Nanobody mutations against a DUF4258 domain-containing protein

The target was a DUF4258 domain-containing protein, possibly one domain of it. The site spanned one face of a helix, the loop and strand after it, and neighbouring strands that included the N-terminus.

Target sequence: MKIEFTDHAEDKFLILEEHNFLIDKETVIKTINEPDKTVAGRKGRLIAQKAIDEKHLLRVVYEIKNYRIIIVTFYPTRRSRHEDKI

Starting nanobody (VHH): QVQLQESGGGLVQPGGSLRLSCAASGRTLSRRYMSWFRQAPGKEREFVATAGPGGGGTFYADSVQGRFTVSRDNAKNTVYLQMNSLKPEDTAVYYCAINRGGVGYYMDFYWGQGTQVTVSS

All structures were modelled and all binding effects predicted from them, so nothing here was measured. Numbering runs sequentially along each chain, without an antibody scheme.

At the start, the binder's CDR1 placed Tyr33 against target Pro35, Thr38 and Tyr62, while CDR2 made backbone hydrogen bonds to target Thr38. CDR3 lay against the helix, with binder Tyr105 and Met107 pairing through their backbones with target Ile3 and Met1. Framework aromatics covered target Met1, Ile64 and Tyr67.

1. Y33L in the binder left predicted binding about as it was. The CDR1 tyrosine had hydrogen-bonded to target Tyr62 and the Ile32 backbone, whereas leucine kept only the packing on Thr38. CDR2 also lost backbone bonds, but new packing elsewhere, including binder Met107 on target Ile3, may have compensated. The starting design remained the current lead.

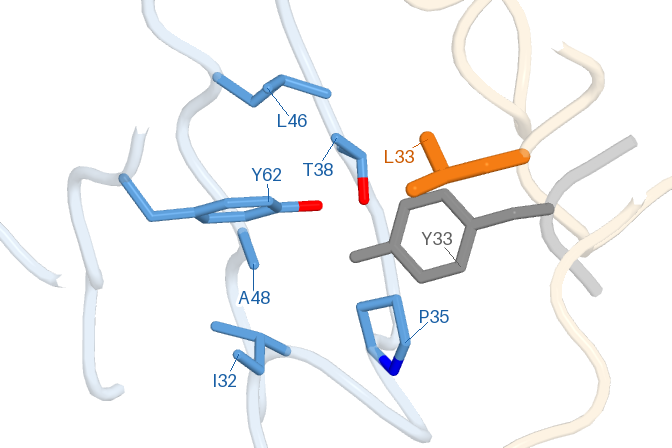
Y33L near target Ile32, Pro35, Thr38 and Tyr62, with the old side chain gray, the new one orange and target residues blue. Here and below, any dashes link polar atoms that lie close in one sampled model; the text follows the consensus of the predictions, so the two can differ.

2. When G104T went into the binder, predicted affinity rose. Threonine at this CDR3 position only grazed the target, much as glycine had. However, the backbone of binder Gly102 gained hydrogen bonds to target Asn33 and Glu34, and binder Val103 reached target Glu26. Replacing a flexible glycine with a branched residue plausibly settled the loop against the helix. This candidate became the current lead.

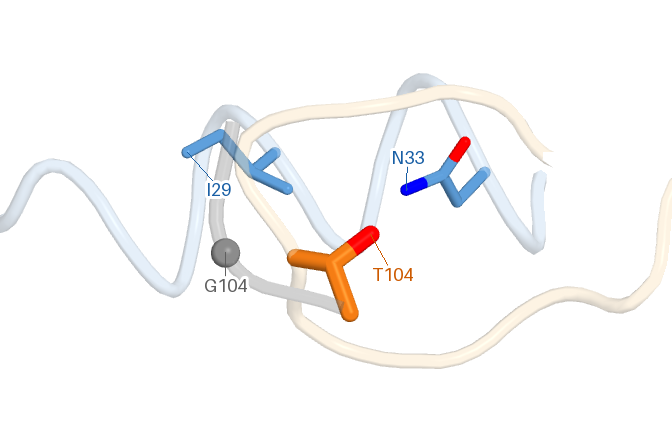
G104T beside target Ile29 and Asn33.

3. Following P53T/Y105A/F109L, predicted binding was sharply reduced. In the lead, Pro53 had rested on target Pro35 and Thr38, Tyr105 on target Lys25 and Ile29, and Phe109 on target Met1. The candidate could not be placed reliably, so its contacts were unknown. Removing three rings probably cost too much packing, though no single mutation could be blamed.

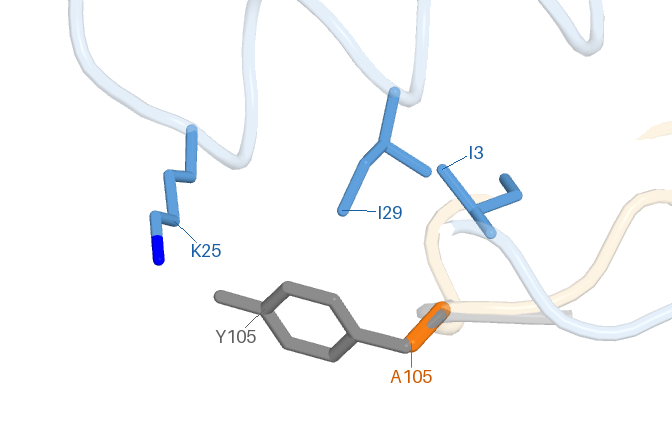
Y105A with target Ile3, Lys25 and Ile29.

4. G56W/G102Y/Y105H was flagged as probably far looser than the current lead, and the prediction gave no dependable complex. Binder Gly56 had skimmed the target strand at Thr38 to Ala40, and binder Gly102 had bonded to the end of the helix. Large rings may not have fitted at these glycines, and histidine offered less hydrophobic surface than Tyr105, but the effects could not be separated.

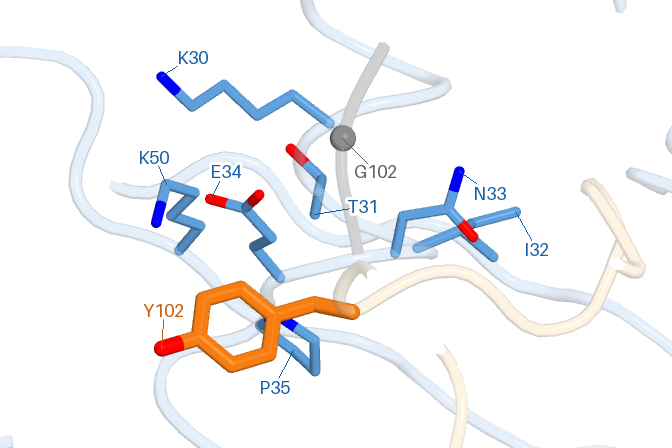
G102Y, with the variant laid onto the earlier design's pose, near target Lys30, Asn33, Glu34 and Pro35.

5. Here G54D/F59Y/G102K was examined, and predicted binding was greatly diminished. Binder Phe59 in CDR2 had covered target Gly44, Leu46 and Ile64, a mostly nonpolar patch that might not suit a hydroxyl. Binder Gly54 had sat near target Asp36, which could repel an aspartate, and Gly102 was again replaced. With no trustworthy model of the complex, these explanations remained guesses.

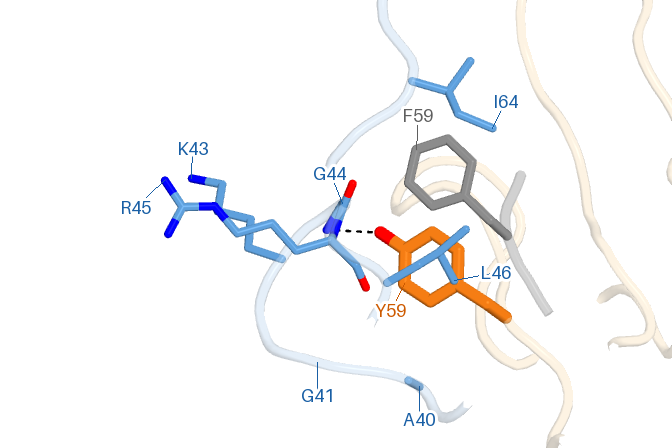
F59Y among target Ala40, Gly44, Arg45, Leu46 and Ile64.

6. The G54A/Y105M/Y106Q variant was dropped, as it was predicted to bind worse. Ala54 gained packing on target Pro35 and Lys37, and Met105 kept the backbone bond to target Ile3 while contacting Phe5 and Ile29. Gln106, however, gave up the tyrosine's packing on target Lys2, and binder Tyr33 lost much of its hold. Those losses may have outweighed the gains, which included a salt bridge from binder Arg32 to target Glu34.

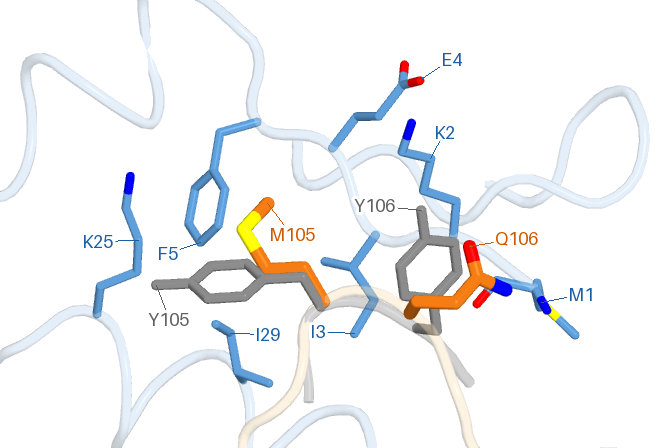
Y105M/Y106Q with target Met1, Lys2, Ile3, Phe5 and Ile29.

7. Y33L, now in the binder carrying G104T, greatly weakened predicted binding. Leucine again touched only target Thr38 and could not replace the tyrosine's hydrogen bonds. This time the extra packing seen in candidate 1 did not appear, and binder Phe59 came off target Ile64. The cost of losing Tyr33 seemed to depend on whether the rest of the interface could adjust.

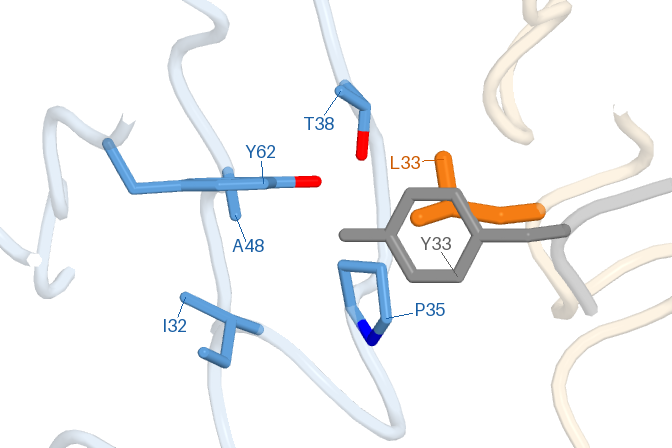
Y33L with target Ile32, Pro35, Thr38, Ala48 and Tyr62.

8. When G101P was put into the binder, computed affinity rose. The CDR3 glycine had only brushed target Asn33 and Glu34, whereas proline packed against Glu34. Binder Phe47 and Phe59 picked up contacts as well. Proline restricts the backbone, so it may have both added surface and held the loop in a useful shape. The current lead now carried G101P/G104T.

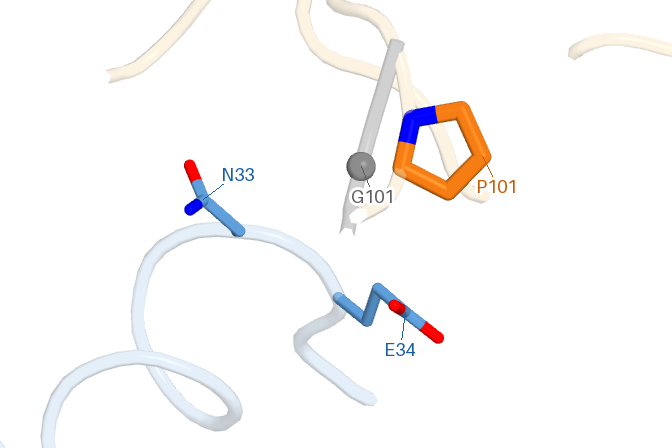
G101P beside target Asn33 and Glu34.

9. Following Y105E, modelled binding was reduced. Glutamate preserved the backbone bond to target Ile3 but lost the ring's packing on Lys25 and Ile29, and it formed no salt bridge with that lysine. This part of the helix apparently favored nonpolar cover over a complementary charge.

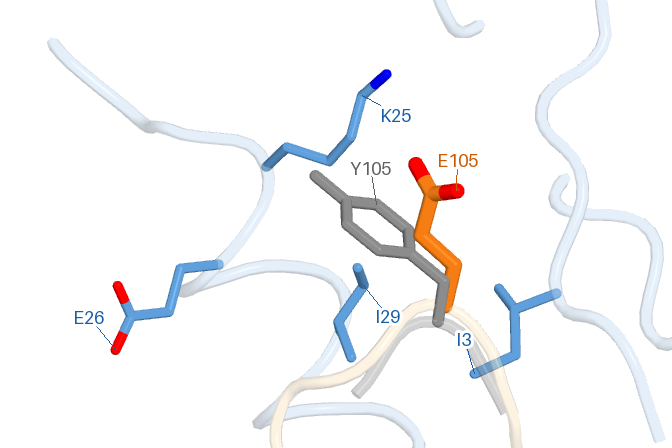
Y105E with target Ile3, Lys25, Glu26 and Ile29.

10. G54V was flagged by the prediction as probably much looser than the current lead. Like the CDR2 glycine, valine made only glancing contact around target Lys37, while neighbouring binder Pro53 lost its backbone pairing with target Thr38. A branched side chain may have distorted this glycine-rich turn without adding useful packing.

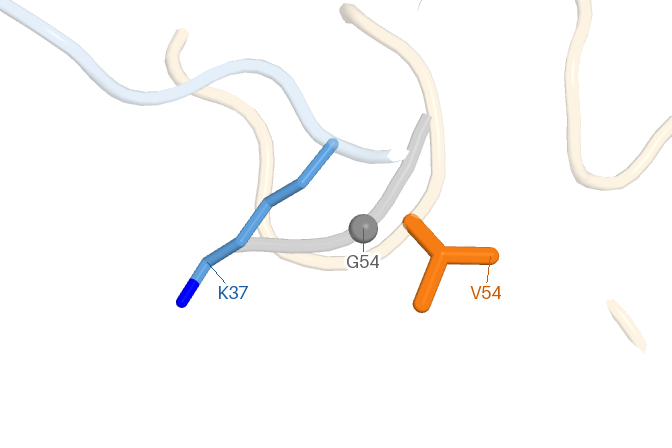
G54V beside target Lys37.

11. Here G52L was examined, and predicted binding was essentially unaffected. Where the CDR2 glycine had hardly reached target Thr38, leucine lay against Thr38, Val39 and Leu46. Binder Tyr33 gained a hydrogen bond to target Thr38 but lost packing on Ile32 and Tyr62, so the changes may have cancelled. The current lead was kept.

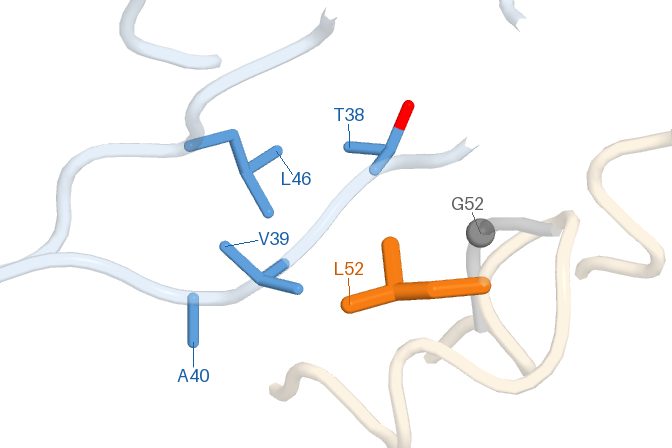
G52L with target Thr38, Val39, Ala40 and Leu46.

12. The N99D variant was dropped, with far worse predicted binding and no credible docked arrangement. Binder Asn99 in CDR3 had hydrogen-bonded to the backbone of target Asn33. Aspartate is nearly the same size, but it lacks the amide donor and carries a charge that is costly to bury, which likely explained the result.

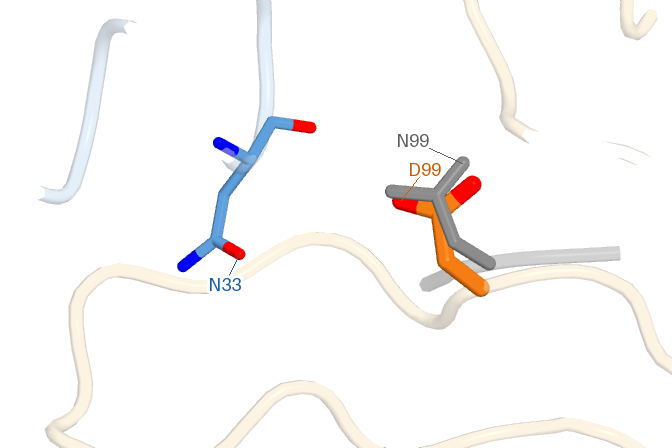
N99D beside target Asn33.

13. G57A/T58S/Y106F in the binder weakened predicted binding. Ala57 kept the backbone bond to target Thr38 and added packing on Val39 and Ala40, while Ser58 lost the threonine's marginal contacts. Phe106 stayed on target Lys2 but no longer engaged Met1 or Asn33. That loss may have mattered most, although this candidate did not isolate it.

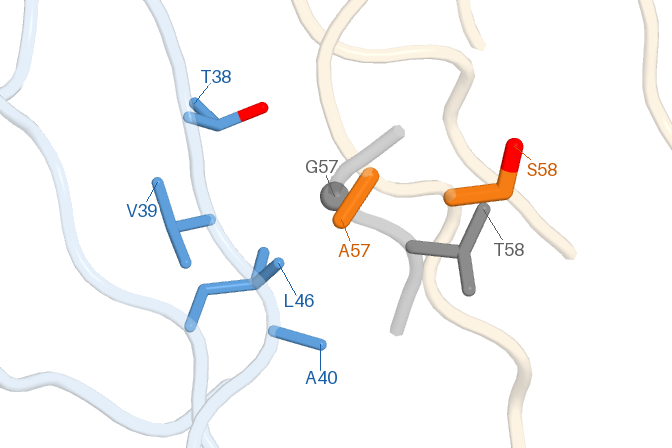
G57A/T58S with target Thr38, Val39, Ala40 and Leu46.

14. When Y106R went into the binder, expected affinity fell. Arginine retained the backbone hydrogen bond to target Asn33 but lost the tyrosine's packing on Met1 and Lys2. A flexible, positive side chain seemed a poor substitute for a flat ring beside the target's N-terminal lysine.

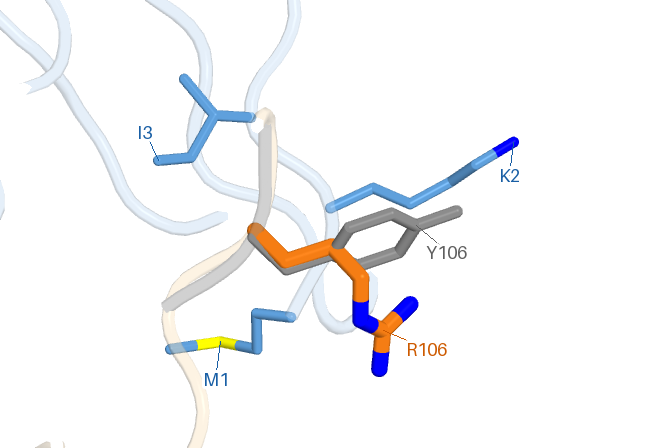
Y106R with target Met1, Lys2 and Ile3.

15. Following G55H/G56K/N99Y, predicted binding was strongly reduced, and no reliable complex emerged. The two CDR2 glycines had lain lightly along the target strand around Thr38. Tyrosine replaced the small amide that bonded to target Asn33, which made it a suspect given candidate 12, but crowding in CDR2 could also have contributed.

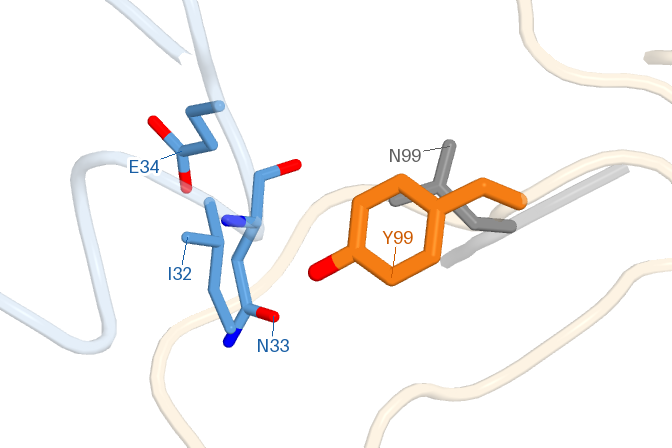
N99Y with target Ile32, Asn33 and Glu34.

16. R31H/T50I/G55Y was flagged as probably far looser than the current lead in the model. His31 in CDR1 lost the arginine's salt bridge to target Asp36. In CDR2, Ile50 turned a faint contact with target Ile64 into real packing, while Tyr55 scarcely met the target. The missing charge pair or the loss of a turn glycine could have outweighed that gain.

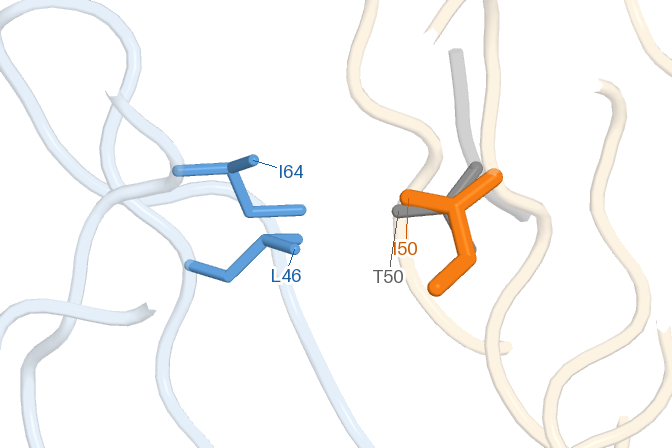
T50I with target Leu46 and Ile64.

17. Here Y106D was examined, and computed binding was severely diminished. The short, charged aspartate lost both the packing on target Met1 and Lys2 and the backbone bond to Asn33. Arginine had at least kept that bond, perhaps explaining its smaller penalty.

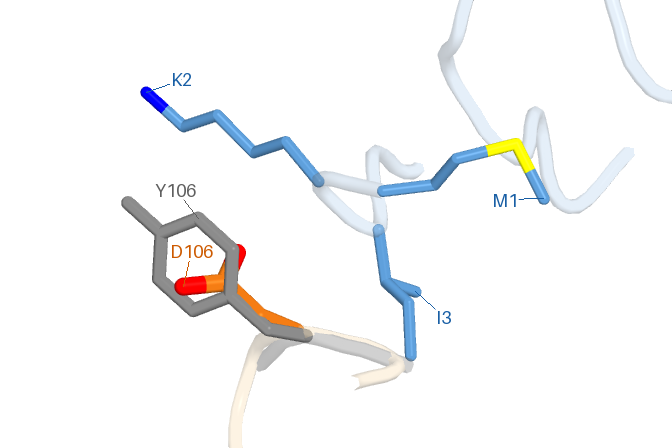
Y106D with target Met1, Lys2 and Ile3.

18. The G52L/V103T/D108E variant was a keeper, predicted to bind better than the current lead. Leu52 again covered target Thr38, Val39 and Leu46. Thr103 kept the valine's contact with target Lys30 and added Glu26, a polar setting that might suit its hydroxyl, and binder Tyr105 regained target Phe5. Binder residue 108 made no lasting contact in either form. Since G52L alone had been neutral, the gain probably required one or both CDR3 mutations.

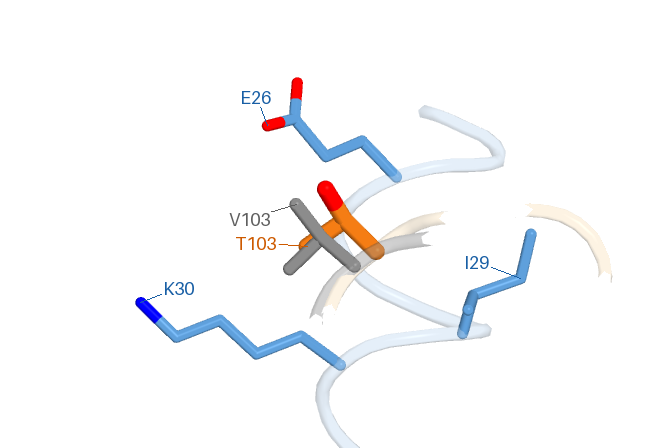
V103T with target Glu26, Ile29 and Lys30.

Candidate 18 was the best overall. It carried G52L/G101P/V103T/G104T/D108E, had a confidently modelled interface, and was predicted to bind far better than the starting nanobody.

Final sequence: QVQLQESGGGLVQPGGSLRLSCAASGRTLSRRYMSWFRQAPGKEREFVATALPGGGGTFYADSVQGRFTVSRDNAKNTVYLQMNSLKPEDTAVYYCAINRPGTTYYMEFYWGQGTQVTVSS

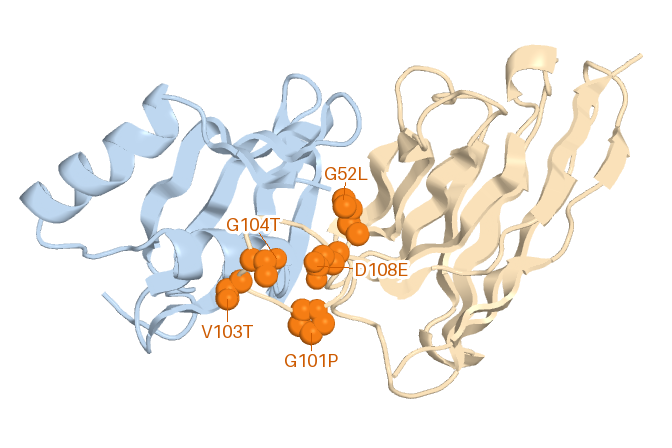
The whole final complex, with the target pale blue, the binder pale orange and side chains that differ from the start as orange spheres.

For this target, the predictions favored a CDR3 that paired its backbone with the target's N-terminal residues while lying along the helix. On the binder, that meant an amide at 99, proline at 101, threonine at 104, and tyrosines at 105 and 106 to cover the helix and N-terminus. Gly102 supplied backbone bonds, though it was only ever changed alongside other residues.

Elsewhere on the binder, they favored Tyr33 for combined packing and hydrogen bonding, and a CDR2 turn able to pair with target Thr38. The best design also kept Arg31 opposite target Asp36 and placed nonpolar Leu52 and Phe59 over target Leu46, although none of these was shown to help alone.

The predictions disfavored charges at binder positions 99, 105 and 106, and every candidate that enlarged one of the glycines from 54 to 57 fared worse, mostly with other mutations present. The glycine replacements that helped by themselves were at 101 and 104, where a less flexible residue probably steadied the loop.